A methionine at the end of a helix marked the site where a nanobody was modelled against its target, a PPOX class F420-dependent oxidoreductase from unclassified Halobacteriales. Every complex described here was a computed model, and every outcome was a prediction, not a measurement.

Target sequence: MAEDIPAQYHDLFDEPNFATFATKMPAGTPQQTVVWVDREERESVDRVLVNTERGRQKERNVQRDPLVGVCIIDPEDGYRYVSVRGRVEEVTAEGADDHADMLARQYMDVEEYPSREEEEGDRVVLRVEPLRVTGTESA

Starting nanobody: QVQLQESGGGLVQPGGSLRLSCAASGSISGSVALGWYRQPPGKQREWVATIDQVGKTWYADSVKGRFAISRDNAKNTVYLQMNDLKPEDTAVYYCNAVKGSRRSWGQGTQVTVSS

Backbone model:
């Protein structure tokens, strides 16, 4: 059963904060990487979006096993965080270049993702459906 | 609040080198991106280089292969090593930091490349 992201944590997703993104390796052990994220507003349950290159280990991991974790710690308050246990419901190149540009504007303060033409893999969006959301309120 | 102060600018001949420093008054470890921008005389400020929290770097086409950005989190400092300088690199150079919704900018340091 999907669980929505409480409004008190929306800023952690909407502002350019680094998130840790957990996926499962073939042996079942967790892999964690640092990623950019944003929140896709939905009528019932919002989604967490992660942008990556096709063929990277995290993308290969979610193709095999869609269960993932996302954690964002408030950069101004290490005691405030949000943790999402989720499922990747879609891996799509549709709109992924535009999404990467939007994230670059937020995270790098540039107009578009630089050096995109030098990347070997297509950009894809991993659309994460939250299954459980936990966290702490401001300390 | 992070305050940024650039240094290391000056007058240099074409083909020369300079190393710019950007000292932060607070920790830069929580900044998702640290960058250098420049404003040439009579032109708009333009992006030069960025380094992220994990050390990945990006460069504008005009400086690739000549400039190198680096960071030293222990010293709260970002560097821009500028090699093979050309007259078109003449500008005021600014560093900036992205942290959460905040954008911090330094006051700038002048780099002049002239024979």
């Amino acid at each position: 059963m999907a669980e929505d992201i409480p409004a008190q944590y929306h800023d952690l997703f909407d502002e350019p904060n680094f998130a840790t993104f957990a996926t499962k390796m073939p042996a079942g052990t967790p892999q964690q990487t640092v990623v950019w994220v944003d929140r896709e507003e939905r009528e019932s349950v919002d989604r967490v979006l992660v942008n990556t290159e096709r063929g990277r280990q995290k993308e290969r991991n979610v193709q095999r096993d869609p269960l993932v974790g996302v954690c964002i710690i408030d950069p101004e308050d290490g005691y405030r965080y949000v943790s999402v246990r989720g499922r990747v419901e879609e891996v799509t190149a549709e709109g992924a270049d535009d999404h990467a540009d939007m994230l670059a504007r937020q995270y790098m303060d540039v107009e578009e993702y630089p050096s995109r033409e030098e990347e070997e893999g297509d950009r894809v969006v991993l659309r994460v459906e939250p299954l459980r959301v936990t966290g702490t309120e401001s300390a | 609040q992070v305050q940024l102060q650039e240094s290391g600018g000056g007058l240099v001949q074409p083909g020369g080198s300079l190393r710019l420093s950007c000292a932060a008054s607070g920790s830069i470890s929580g900044s998702v991106a640290l960058g250098w921008y420049r404003q040439p005389p009579g032109k708009q400020r333009e992006w030069v280089a960025t380094i992220d929290q994990v050390g990945k770097t990006w460069y504008a086409d005009s400086v690739k292969g000549r400039f190198a950005i680096s960071r030293d989190n222990a010293k709260n400092t970002v560097y821009l090593q500028m090699n093979d300088l050309k007259p078109e690199d003449t500008a005021v150079y600014y560093c900036n930091a992205v942290k959460g919704s905040r954008r911090s900018w330094g006051q700038g340091t002048q780099v002049t490349v002239s024979s």

Numbering runs sequentially along each chain and follows no antibody scheme. The methionine, target M108, lay against binder T50 and W58. Target F18 met the binder's CDR1 and CDR2 loops, while target D109 paired with R103 in CDR3. Each trial made one or more swaps in the parent, the best design up to that point.

## Trial 1: D52V

Predicted affinity fell sharply with D52V in CDR2. The aspartate had only grazed target F18, and the valine variant could not be placed reliably on the target. So slight a contact did not explain the loss, though the aspartate may have helped shape its own loop.

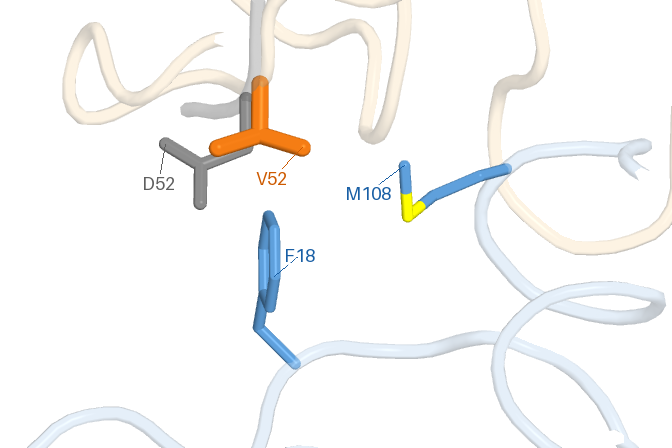
D52V beside target F18 and M108, with the old side chain gray, the new one orange and target residues blue. The close-ups each come from a single predicted structure, whose polar contacts are dashed; some don't hold up in repeat predictions, and the text doesn't count them.

## Trial 2: G100Q

G100Q in CDR3 came out far behind in the prediction. The glycine had brushed target E15, P16 and N17, whereas glutamine left the binding arrangement uncertain. Glycine takes little room and permits unusual backbone turns, and either property may have mattered.

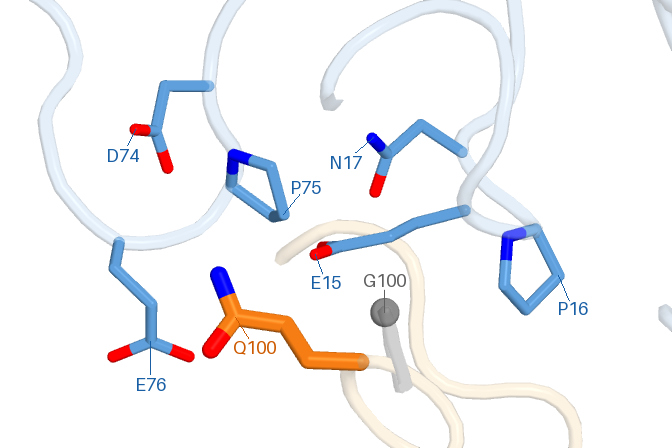
G100Q with target E15, P16, N17, D74, P75 and E76.

## Trial 3: V54P

V54P in CDR2 made predicted binding much stronger. Valine had rested on target V34, but proline lay against the aromatic ring of target F18, and binder W58 gained a contact with target Y113. Proline restricts the backbone, so it may have held CDR2 in a better-fitting shape. This variant became the parent.

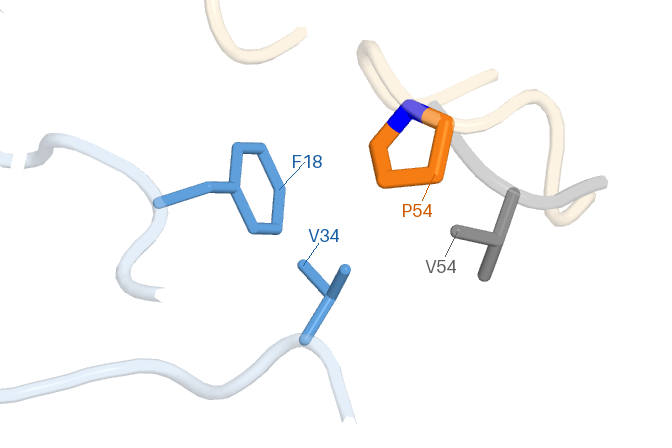
V54P with target F18 and V34.

## Trial 4: W58Y

With W58Y in CDR2, predicted affinity dropped steeply. Tryptophan had spanned target W36, M108, Y113 and P114, while tyrosine reached only M108 and P114. Binder K64 also lost its hydrogen bond to target S115. The smaller ring apparently could not cover this broad, nonpolar patch.

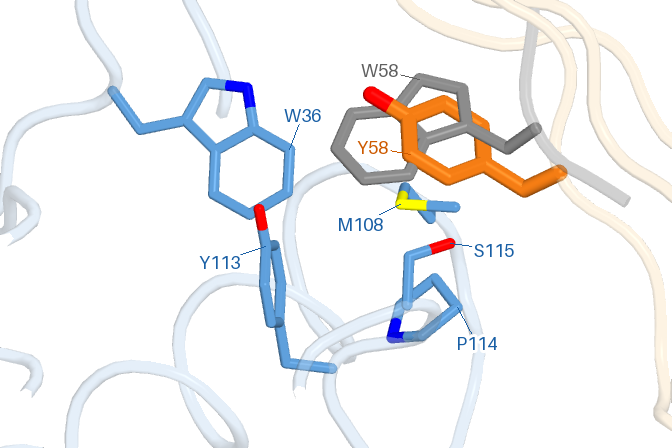
W58Y with target W36, M108, Y113, P114 and S115.

## Trial 5: Q53R

Predicted binding was far weaker after Q53R in CDR2. Glutamine had leaned on target F18, and the arginine variant gave no dependable model of the complex. The longer, charged side chain may have been hard to accommodate in this parent.

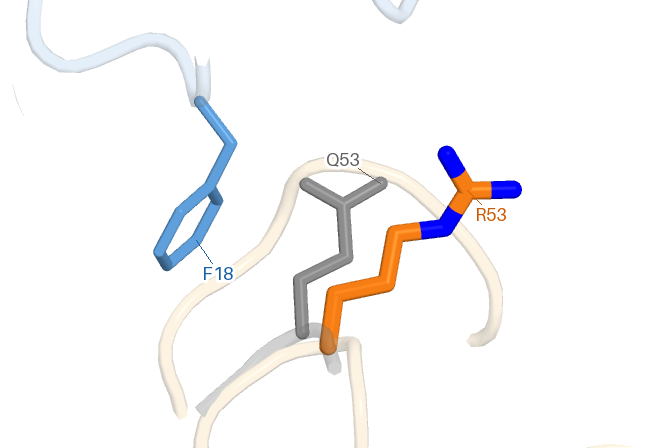
Q53R overlaid on the parent's pose, beside target F18.

## Trial 6: W58G

W58G fell far behind the parent in the prediction. Glycine removed the whole side chain that had covered target W36, M108, Y113 and P114, and no clear binding mode remained. As with tyrosine, lost nonpolar surface was a likely cause.

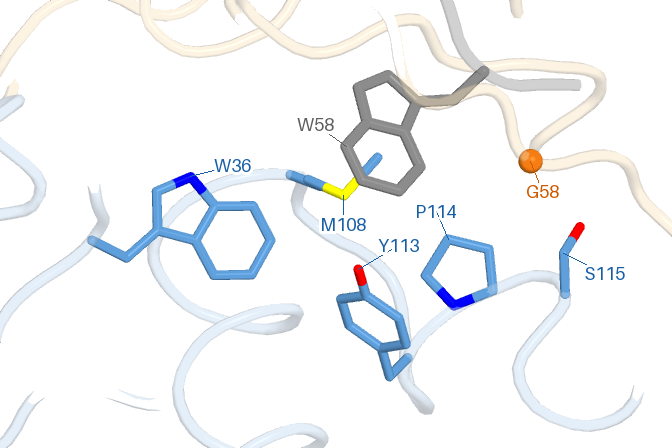
W58G with target W36, M108, Y113, P114 and S115.

## Trial 7: P54M

P54M lowered predicted affinity. Methionine touched both target F18 and V34, where proline had touched only F18, but binder W58 lost target Y113. That contact had been absent with valine too, suggesting that proline's effect on the loop mattered more than side-chain reach. The parent kept P54.

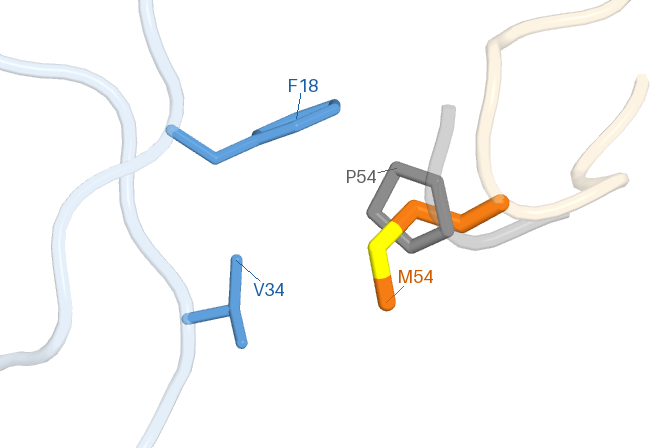
P54M with target F18 and V34.

## Trial 8: G100V

G100V weakened predicted binding greatly. Glycine had skimmed target E15 and P16, and with valine the nanobody found no convincing placement. A branched, nonpolar side chain seemed no easier to fit here than polar glutamine.

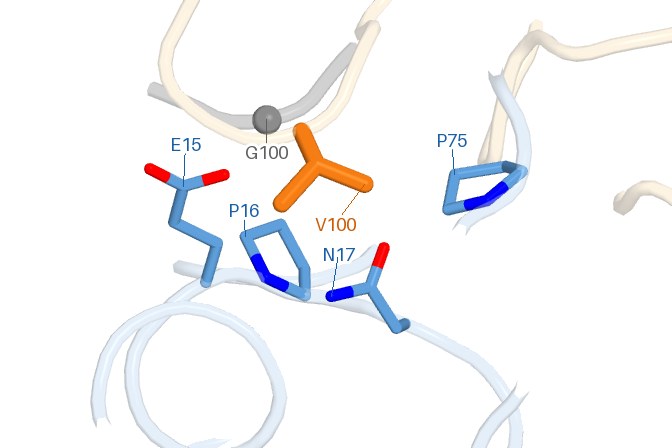
G100V overlaid on the parent's pose, with target E15, P16, N17 and P75.

## Trial 9: G30P + R102G + R103T

Together, G30P + R102G + R103T sent predicted affinity far down. In the parent, G30 in CDR1 and R102 in CDR3 had no lasting target contacts. Binder R103, however, formed a salt bridge with target D109 and a hydrogen bond to the backbone of target Q106. Threonine is short and uncharged, so that swap was a plausible cause, but the variant's contacts were uncertain and no swap was tested alone.

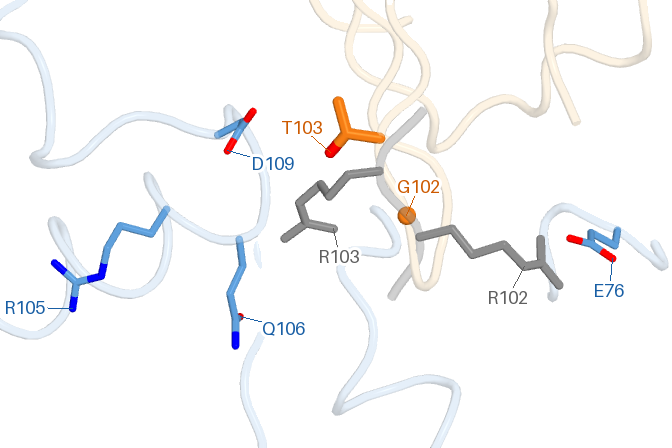
R103T and R102G with target E76, R105, Q106 and D109.

## Trial 10: V32A + A33S + Q53R

V32A + A33S + Q53R came out ahead in the prediction. In CDR1, alanine at 32 kept target P16 but gave up valine's contacts with target F18 and Y107. At 33, alanine had only grazed target Y107 and M108, whereas serine made a hydrogen bond to the Y107 backbone. Arginine at 53 kept target F18 and also reached target P75.

Q53R alone had been strongly disfavored, so its effect appeared to depend on the accompanying swaps. Perhaps the smaller residue at 32 left it room near F18. No single swap could take the credit, and all three passed into the new parent.

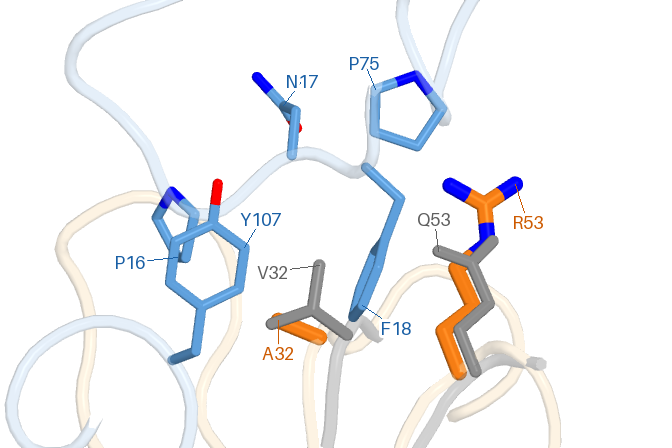
V32A and Q53R with target P16, N17, F18, P75 and Y107.

## Trial 11: T57L

Predicted affinity rose with T57L in CDR2. Neither threonine nor leucine touched the target consistently, so the contacts did not explain the gain. L57 was carried forward.

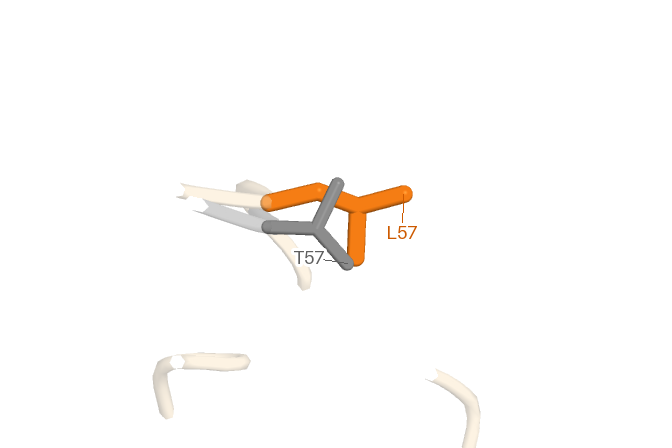
T57L, with no target residue close enough to be drawn.

## Trial 12: A32V

The reversal A32V made predicted binding much weaker. Alanine had sat against target P16, and restoring valine left no trustworthy complex. Valine had been tolerated in the starting design, but both variants pairing it with binder R53 fared badly, consistent with crowding around target F18.

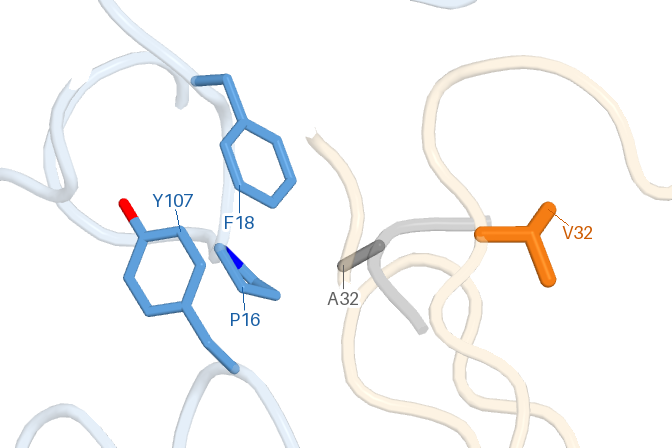
A32V overlaid on the parent's pose, with target P16, F18 and Y107.

## Trial 13: G30T + L34M + W58Y

The prediction put G30T + L34M + W58Y far behind. In CDR1, G30 had lightly touched target P75 and E76, and L34 had made no regular target contact. Binder W58 had covered the patch around target M108. The variant could not be positioned with confidence. W58Y was the natural suspect given its earlier result, though the other swaps may have contributed.

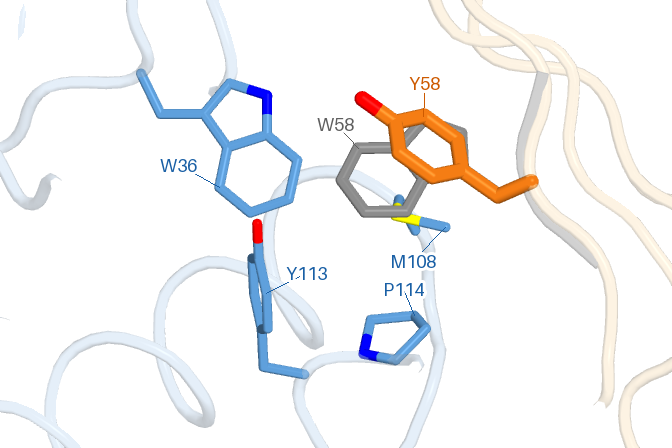
W58Y overlaid on the parent's pose, with target W36, M108, Y113 and P114.

## Trial 14: A32T

A32T brought a large fall in predicted affinity. Alanine's contact with target P16 gave way to an ill-defined interface. Threonine branches close to the backbone as valine does, so their shared result pointed to size and shape more than polarity.

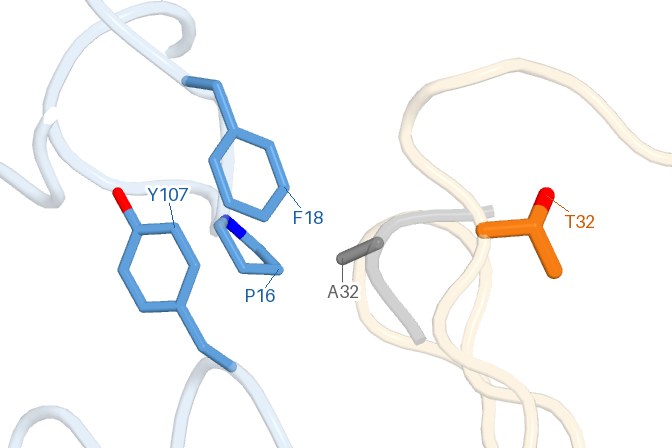
A32T overlaid on the parent's pose, with target P16, F18 and Y107.

## Trial 15: D52G

Predicted binding became far weaker with D52G. In this parent the aspartate lay against target F18, and the glycine variant had no settled placement. Since valine had also fared badly, the position may have needed aspartate's particular shape or charge.

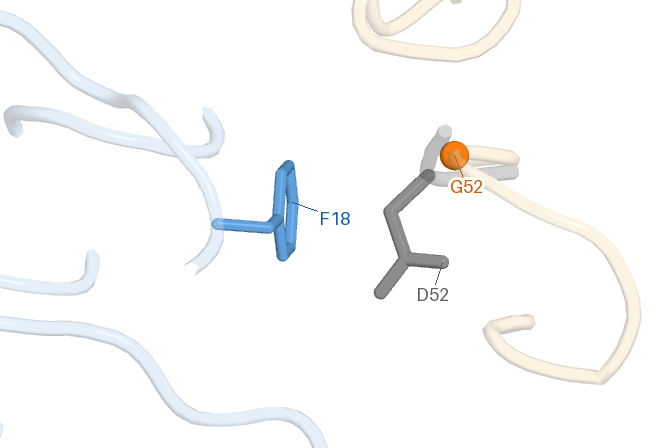
D52G overlaid on the parent's pose, beside target F18.

## Trial 16: T50V + D52N + R103N

Predicted affinity dropped heavily with T50V + D52N + R103N. Binder T50 had met target M108, D52 had met target F18, and R103 had held target Q106 and D109. The first two swaps roughly preserved shape but removed a hydroxyl and a charge, while the third ruled out the salt bridge. With no reliable complex and all three changed at once, their effects could not be separated.

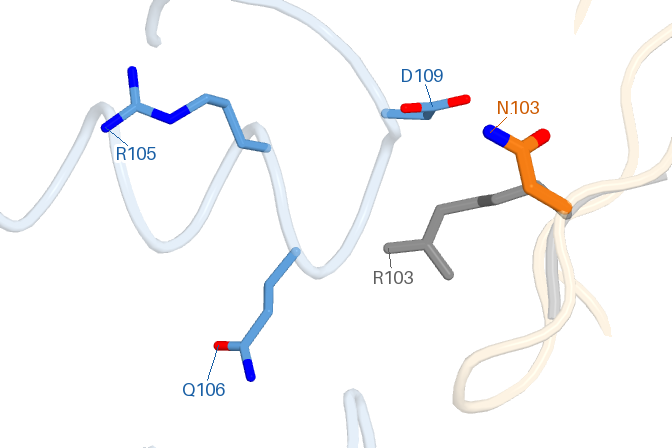
R103N overlaid on the parent's pose, with target R105, Q106 and D109.

## Trial 17: G100L

G100L trailed the parent by a wide margin in the prediction. Glycine had again lain just within reach of target E15 and P16, and leucine left the interface unresolved. Alongside glutamine and valine, this suggested a tight space or a backbone turn suited to glycine.

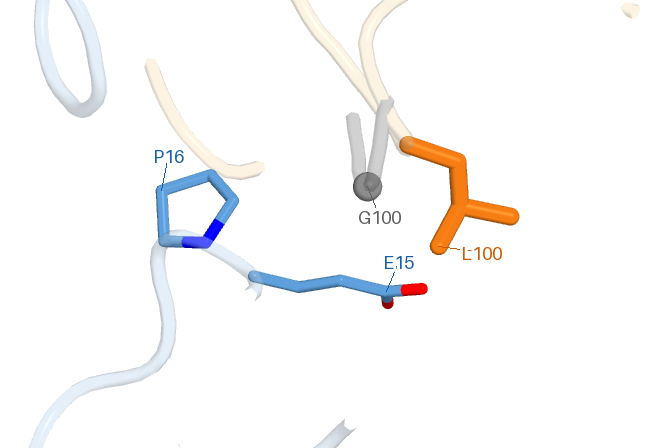
G100L overlaid on the parent's pose, with target E15 and P16.

## The resulting design

The best design came from trial 11 and carried V32A + A33S + Q53R + V54P + T57L. Its predicted binding was much stronger than the starting nanobody's, and its interface was modelled with confidence.

Final sequence: QVQLQESGGGLVQPGGSLRLSCAASGSISGSASLGWYRQPPGKQREWVATIDRPGKLWYADSVKGRFAISRDNAKNTVYLQMNDLKPEDTAVYYCNAVKGSRRSWGQGTQVTVSS

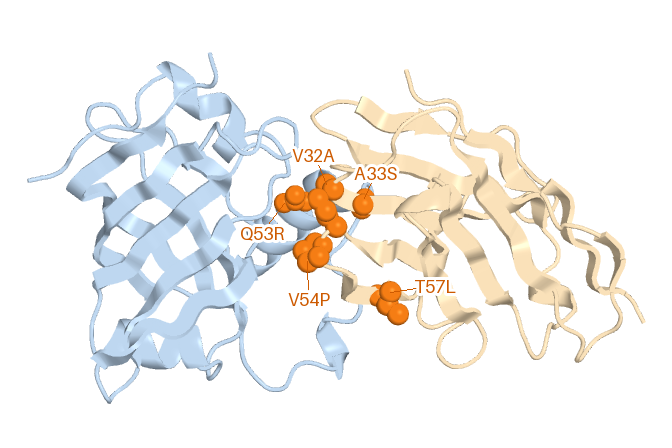
The whole final complex, with the target pale blue, the binder pale orange and side chains that differ from the start as orange spheres.

## What this target wants from a binder

The predictions favored tryptophan at binder position 58, spanning target W36, M108, Y113 and P114, with binder W47 and T50 also meeting M108. Around target F18, they favored aspartate at 52 and a rigid proline at 54. Arginine at 53 was favored only alongside a small alanine at 32 and a serine at 33 that bonded to the target backbone. Leucine at 57 helped for reasons the contacts did not reveal.

Polar contacts completed the modelled interface. Binder Y37, N96 and R103 converged on target D109, binder K64 engaged target S115 and E118, and binder K99 paired with target E76. A long, positive side chain at 103 looked worth keeping, although it was only ever changed in combination, and the other polar positions named here went untested.

The swaps to avoid, according to the predictions, were those that shrank W58, replaced D52 or P54, added bulk at G100, or put a branched residue at 32 when R53 was present.